# Mutating a minibinder against a CRISPR-associated endoribonuclease

The starting design is a 65-residue minibinder that lays a helix and a strand against a β-sheet of its target, a CRISPR-associated endoribonuclease. Every structure and binding outcome here comes from prediction, not measurement.

Target: MRLRIDLICTSNPVIDMNSSYHLASLFYRALQRSNPHLSLELHSTPGFKFFTFSKLMVENREFVIEGDRMHLKNRNTHVFFSSPRNEIAAAVVSGLLEKPEISIGGAEFVLSGIKVMREKEIGEREKFVTLSPVSVTTVVEEGGKKKIWDLFPDEPRFYENVRKNLVRKFRSLHGRDPEDEELEIRVLNAKPKMIRIKDTYHRATEMVFEASGSRELLEMGYKAGFGERNSMGFGMVKAL

Starting binder: MTEKKELLLVILEQMIAQNEKLEKEDDDDDDEDGPEEIIDYSGEVFKNYKDYLKYLRKKKAELEK

Folding the sequences together gives this model.
Amino acid sequence: MRLRIDLICTSNPVIDMNSSYHLASLFYRALQRSNPHLSLELHSTPGFKFFTFSKLMVENREFVIEGDRMHLKNRNTHVFFSSPRNEIAAAVVSGLLEKPEISIGGAEFVLSGIKVMREKEIGEREKFVTLSPVSVTTVVEEGGKKKIWDLFPDEPRFYENVRKNLVRKFRSLHGRDPEDEELEIRVLNAKPKMIRIKDTYHRATEMVFEASGSRELLEMGYKAGFGERNSMGFGMVKAL
Amino acid sequence: MTEKKELLLVILEQMIAQNEKLEKEDDDDDDEDGPEEIIDYSGEVFKNYKDYLKYLRKKKAELEK
Repeated sequence: MRLRIDLICTSNPVIDMNSSYHLASLFYRALQRSNPHLSLELHSTPGFKFFTFSKLMVENREFVIEGDRMHLKNRNTHVFFSSPRNEIAAAVVSGLLEKPEISIGGAEFVLSGIKVMREKEIGEREKFVTLSPVSVTTVVEEGGKKKIWDLFPDEPRFYENVRKNLVRKFRSLHGRDPEDEELEIRVLNAKPKMIRIKDTYHRATEMVFEASGSRELLEMGYKAGFGERNSMGFGMVKAL
Repeated sequence: MTEKKELLLVILEQMIAQNEKLEKEDDDDDDEDGPEEIIDYSGEVFKNYKDYLKYLRKKKAELEK
């Protein structure tokens, strides 16, 4: 299920740039309010959370960034949300409706509406654009310690790790292997992004890309997000 | 008019303007019918922008009395 969540800023329109962290907290609190058993399952079980969301989007892109602050020049904002598990999306909808007064990054908002979006029927060849940057990592050993390393589209392991991640998501959700595990990604445009999550910075990639191969893997990426940290606001895409 | 009533009117005006823009964008896209559902902040469900906008305009008019 794919959602557009509309929010109107009602306070002084200044938001700290840690918006992905605040949005993640918003969605987890909405889940906890509406479906405590599902929220407990997601918190207590290691593995994929099976949801993703976009950046906070400002109407007509009318905002200015000054330091670590976003200044809204339009009070109408929205966030896209996606999950291959409809019960997660439904719980988020119910939880947001129960408490429509929302705080994000030091600013106050009200929920003005939620739209259930039509999903594209995903084939074996699609063109995607990121609505939130794609995070891909690898583990390297340095001096006997394991260290997490961010990967980018100029590295072959970026593509292999995206593919492996989608295969693992598919297995986790469906309890079987996909029929076809092939995936080719051709990046048409890429921009590096530094994303703050609480006190940690993550390097990720905004991109426009063509994906071809397994329909089941492409659909998994479309619904759950590409790459890692999807439930922290990474890897959501729109089909073009 | 109370401070709460003034805030609600501003919110309704912004919702109407936003949904009028979204309706126009959907009309310009020949292959898309818009969202499957529109859920108001009150939880009421609408099937299209025309019915939702009619509802929002009615609520604004009632609040302005």

The binder's strand pairs backbone to backbone with target Ile114 and Val116, and the acidic loop preceding it reaches target Arg118. The first helix lies across the sheet, meeting target Val110, Ile8, Asp6 and Arg4. Binder residues from both helices, the loop and the strand converge on target Lys115.

Each variant is compared with the parent sequence, the best design up to that point.

## 1. E37M

E37M leaves computed binding about level and is not kept. Either residue touches target Val116 and pairs with it through the backbone, an interaction that needs no particular side chain.

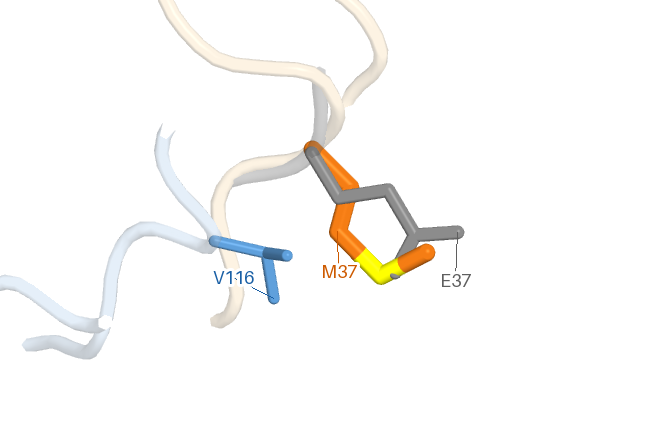
E37M beside target Val116, with the old side chain gray, the new one orange and the target blue. Each close-up shows one of several predicted models, with close polar atoms joined by dashes; the text goes by what most predictions agree on, which may be fewer bonds.

## 2. L7Y+Q18K+E36D

L7Y+Q18K+E36D is predicted to impair binding, and the binder cannot be placed reliably. In the parent sequence, Gln18 hydrogen-bonds to target Asp6, Glu36 leans on target Arg118, and Leu7 has no lasting contact. Lysine might seem a natural partner for that aspartate, but its own effect is not isolated.

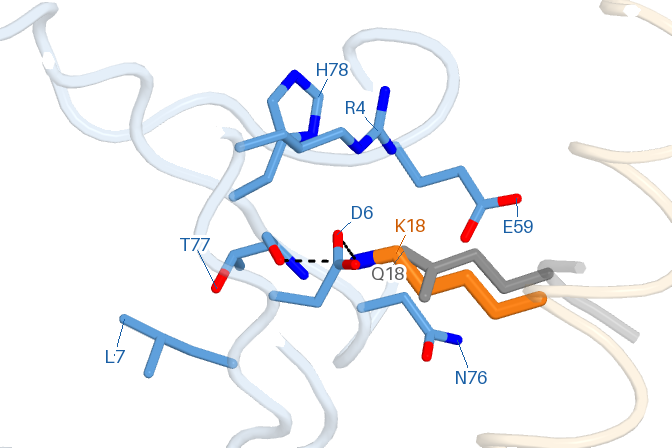
Q18K among target Arg4, Asp6, Glu59 and Asn76.

## 3. Q14Y+K21R+E37M

Computed binding goes up with Q14Y+K21R+E37M, and all three are carried forward. Binder Gln14 touched only target Ile8; the larger tyrosine also reaches target Arg75 and Asn76, with a backbone hydrogen bond to the latter. Binder Arg21 keeps the salt bridge to target Glu59 but loses lysine's hydrogen bond to Asn60. The ring's wider coverage is a plausible, unproven source of the gain.

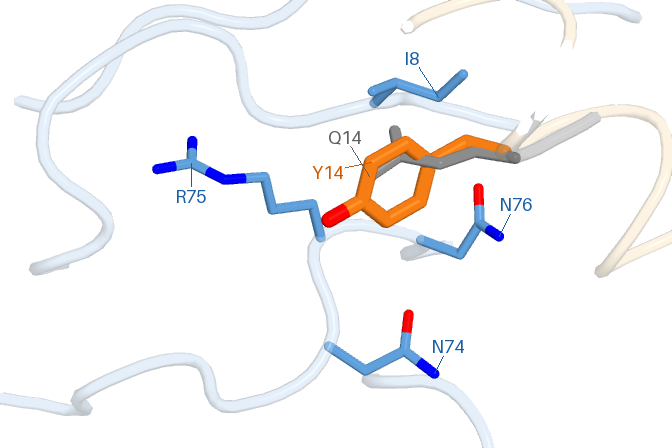
Q14Y beside target Ile8, Arg75 and Asn76.

## 4. M15S

M15S is predicted to improve binding and joins the parent sequence. Methionine rested against target Ser112, which serine only grazes. Binder Tyr41 and Tyr52 now hydrogen-bond to that residue's backbone, and binder Ile11 reaches target Ile8. Removing bulk probably lets the neighbors settle onto the sheet.

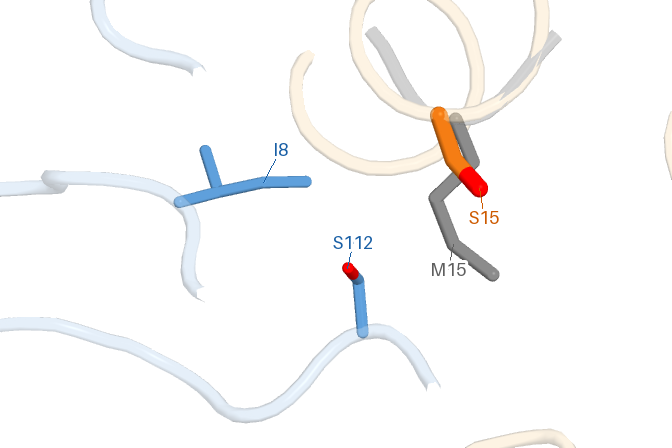
M15S near target Ile8 and Ser112.

## 5. R21Y+G34D+Y49Q

With R21Y+G34D+Y49Q, computed binding goes down sharply and no dependable arrangement emerges. The binder gives up a positive charge beside target Glu59, a flexible glycine bonded to target Arg118, and a ring against target Lys115. Any of these could matter.

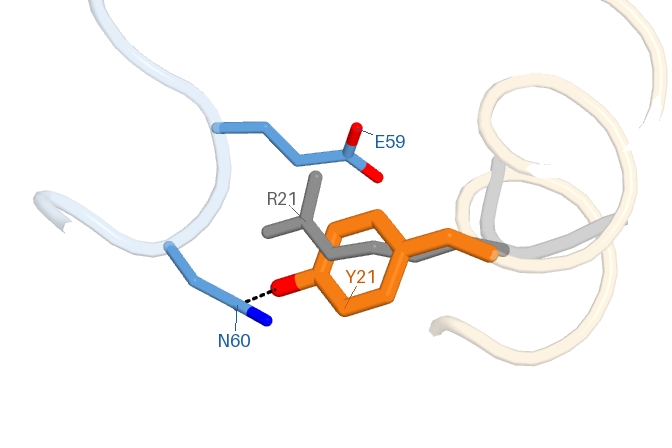
R21Y beside target Glu59 and Asn60.

## 6. D27T

D27T makes little difference to predicted binding, so the parent sequence stands. Neither residue at this loop position holds a steady contact with the target.

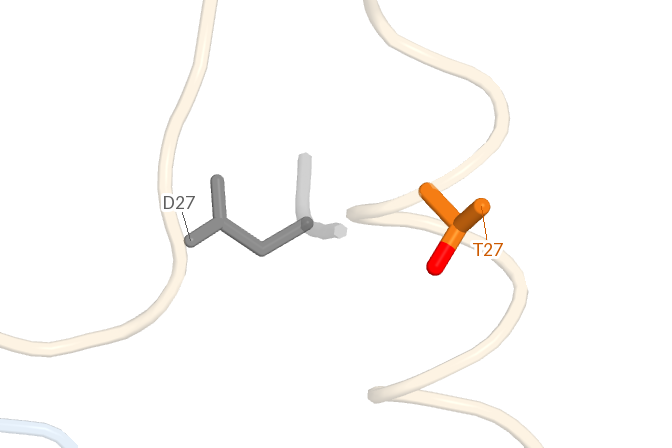
D27T, with the old binder overlaid on the new pose and no target residue close enough to draw.

## 7. N19G+Y41W

N19G+Y41W is predicted to impair binding severely, leaving the binder's position uncertain. Binder Asn19 had hydrogen-bonded to target Lys115, and Tyr41 had paired with target Ser112. Glycine removes the amide and may loosen the helix, while tryptophan may crowd the loop.

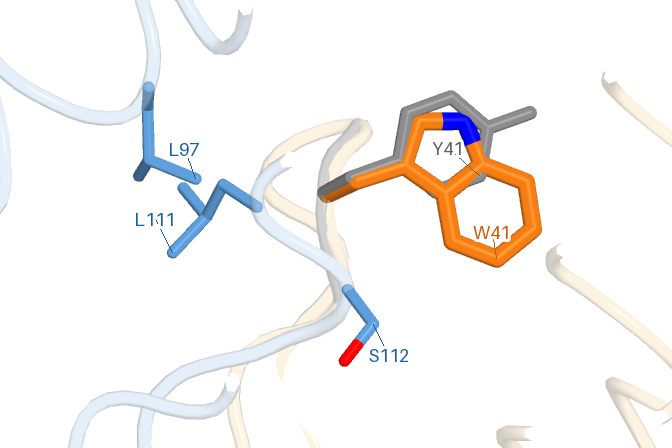
Y41W near target Leu97, Leu111 and Ser112.

## 8. Y14A+D31P+I39L

Computed binding goes down steeply for Y14A+D31P+I39L. Binder Ala14 keeps target Ile8 and the backbone bond to Asn76, but loses the ring's packing against Arg75 and Asn76. Binder Leu39 stays paired with target Ile114 without nestling against it or Leu97, and position 31 remains out of contact. Backbone bonds to target Ser112 and Arg118 also disappear, suggesting a looser fit overall.

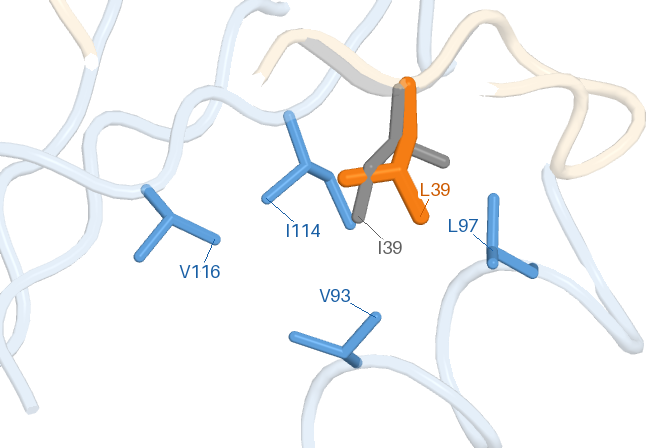
I39L among target Val93, Leu97, Ile114 and Val116.

## 9. Y14F

Y14F is predicted to impair binding. Phenylalanine retains tyrosine's contacts with target Ile8, Arg75 and Asn76, so these do not explain the drop. Perhaps a polar tip better suits this polar target loop.

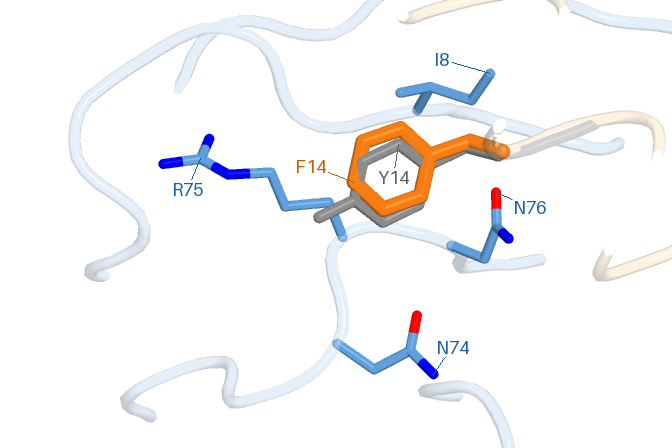
Y14F beside target Ile8, Arg75 and Asn76.

## 10. L22F+D28P+D33W

L22F+D28P+D33W sends computed binding far down, and the complex is no longer modelled convincingly. Binder Leu22 had fitted against target Arg4 and Lys115, and Asp33 against target Arg118; Asp28 had no regular partner. The aromatics may be too bulky, or proline may redirect the loop.

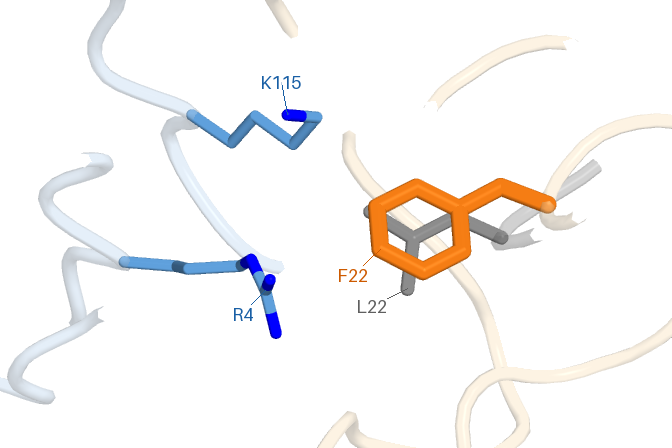
L22F beside target Arg4 and Lys115.

## 11. P35A+I39L

Computed binding goes down with P35A+I39L. Binder Ala35 still touches target Lys115, but Leu39 loses target Leu97, and Tyr41 loses its backbone bond to target Ser112. New loop interactions, including a salt bridge from binder Asp33 to target Lys238, apparently do not compensate. Isoleucine's branching may fit this hydrophobic patch better.

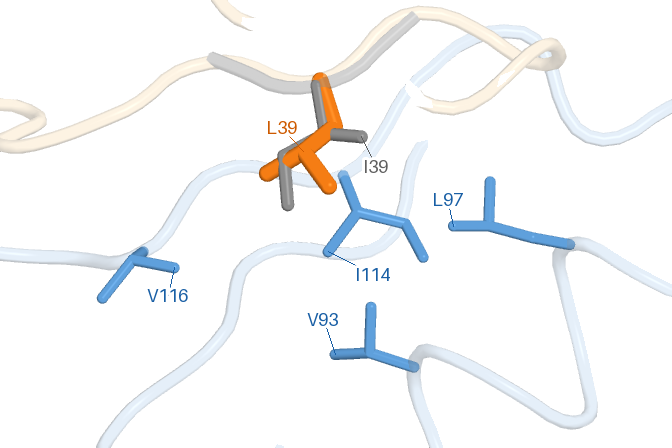
I39L near target Leu97 and Ile114.

## 12. I11R+L22I+I39L

I11R+L22I+I39L is predicted to impair binding greatly, with no trustworthy placement to inspect. Arginine puts a charge where binder Ile11 met hydrophobic target Ile8 and Val110, which is probably costly. The other mutations reshape side chains that lay against target Arg4, Lys115, Leu97 and Ile114, so blame may be shared.

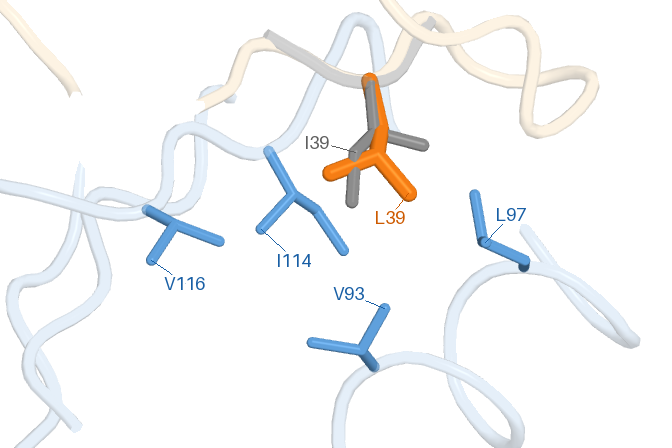
I39L with target Val93, Leu97, Ile114 and Val116.

## 13. Y14Q+D29E+I38L

Predicted binding holds roughly steady with Y14Q+D29E+I38L, which is not adopted. Binder Gln14 retreats to target Ile8 alone, and Gln18 loses target Asp6 and Asn76. Binder Leu38 keeps target Lys115, Ile11 gains target Ser112, and position 29 stays free. Either the lost contacts are dispensable or something offsets them.

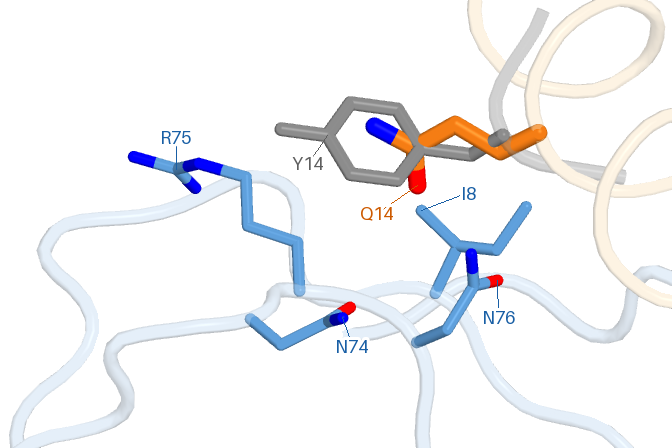
Y14Q beside target Ile8, Arg75 and Asn76.

## 14. E36A

Computed binding goes up with E36A, which is kept. Alanine preserves the backbone pairing with target Val116 and the contact with Arg118, so the contacts offer no explanation. Glutamate formed no steady salt bridge with that arginine, and may have cost more to desolvate than it returned.

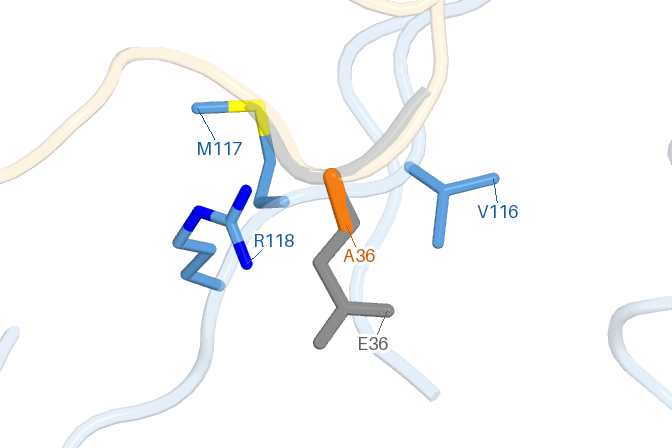
E36A alongside target Val116, Met117 and Arg118.

## 15. A36K+I38V+D40N

A36K+I38V+D40N is predicted to impair binding markedly. The strand's main contacts survive, and Asn40, like the aspartate, only brushes the target, but binder Tyr41 loses its backbone bond to target Ser112. Lysine may be repelled by target Arg118, and valine offers target Lys115 less surface.

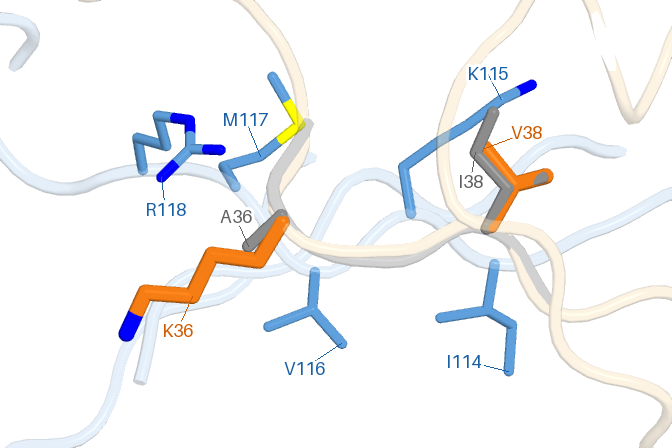
A36K and I38V along target Ile114 through Arg118.

## 16. D31G+Y41P

D31G+Y41P is predicted to improve binding, giving a new parent sequence. Binder Pro41 touches target Ser112 but lacks tyrosine's backbone bond, Tyr49 loses target Lys115, and position 31 stays clear. Contacts therefore do not account for the gain; a more favorable loop conformation might.

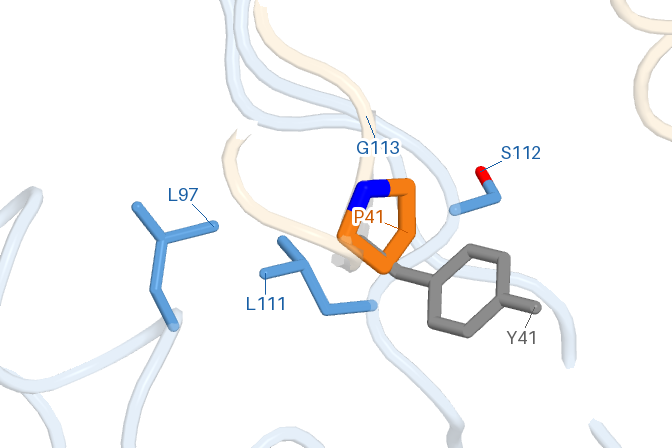
Y41P near target Leu97, Leu111, Ser112 and Gly113.

## 17. D30K+E32P+G34S

With D30K+E32P+G34S, computed binding goes up, and the set is retained. At two previously idle binder positions, Pro32 meets target Lys120 and Lys30 skims target Arg118. Binder Asp33 and Ser34 now bond backbone to backbone with that arginine, and Tyr49 regains target Lys115. The mutations seem collectively to extend the strand pairing into the loop.

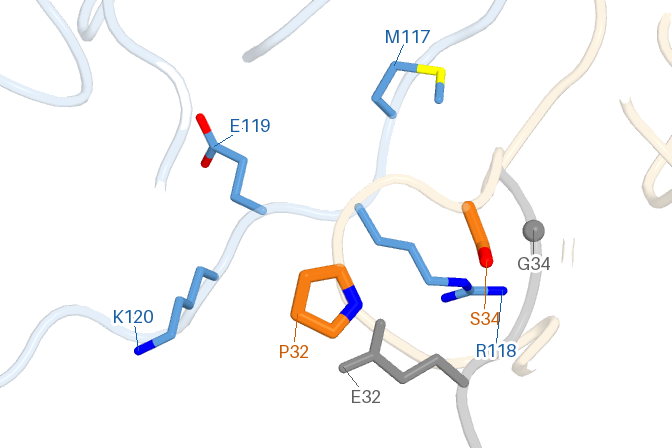
G34S and E32P along target Met117 through Lys120.

## 18. L22I+Y49R

Computed binding goes down heavily with L22I+Y49R. Binder Ile22 hardly reaches target Arg4 and loses Lys115, while Arg49 puts a positive charge beside that lysine, where a ring had rested. Binder Asn19 also loses its hydrogen bond there. Repulsion and poorer packing may both contribute.

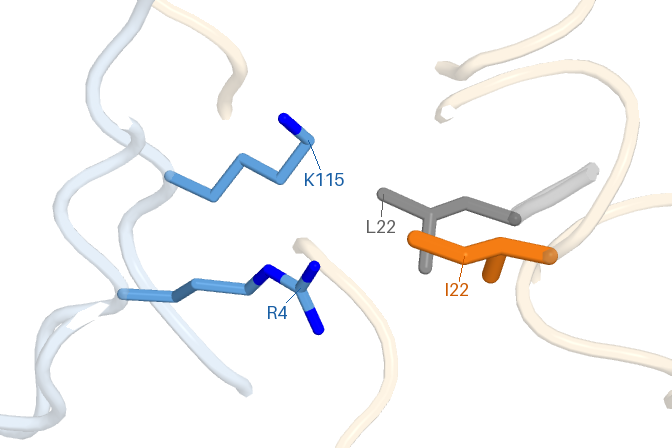
L22I beside target Arg4 and Lys115.

## What the target wants

The best design is variant 17, predicted to bind far better than the start, through a confidently modelled interface. It carries Q14Y+M15S+K21R+D30K+D31G+E32P+G34S+E36A+E37M+Y41P.

Final binder: MTEKKELLLVILEYSIAQNERLEKEDDDDKGPDSPAMIIDPSGEVFKNYKDYLKYLRKKKAELEK

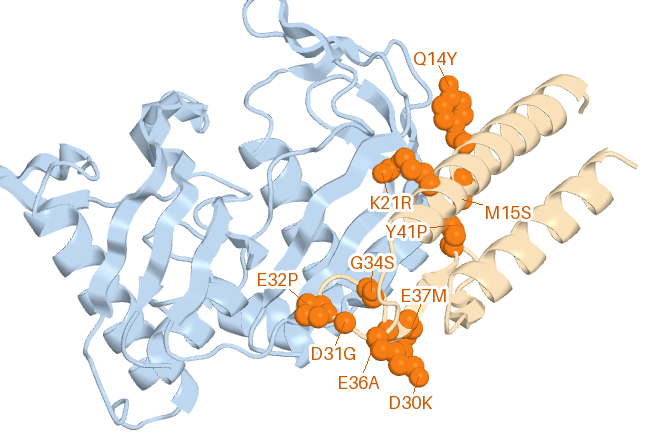
The final complex, with the target pale blue, the binder pale orange and side chains that differ from the start as orange spheres.

The predictions favor backbone pairing from binder positions 33–39 to target Ile114, Val116 and Arg118. Along that stretch, alanine outperforms glutamate at 36, position 37 accepts glutamate or methionine, and Ile39 reaches target Leu97. Prolines at binder positions 32 and 41 appear in favorable combinations.

On the binder's helix, they favor a small residue at 15 and tyrosine over phenylalanine at 14, where glutamine also appears tolerable. Less directly, they support hydrophobic Ile11 against target Val110, a positive residue at 21 facing target Glu59, and binder Asn19, Leu22 and Tyr49 around target Lys115.

They argue against leucine at binder position 39, reshaping Leu22, and positive charges at 11, 36 or 49, although each of these warnings rests on variants with several mutations.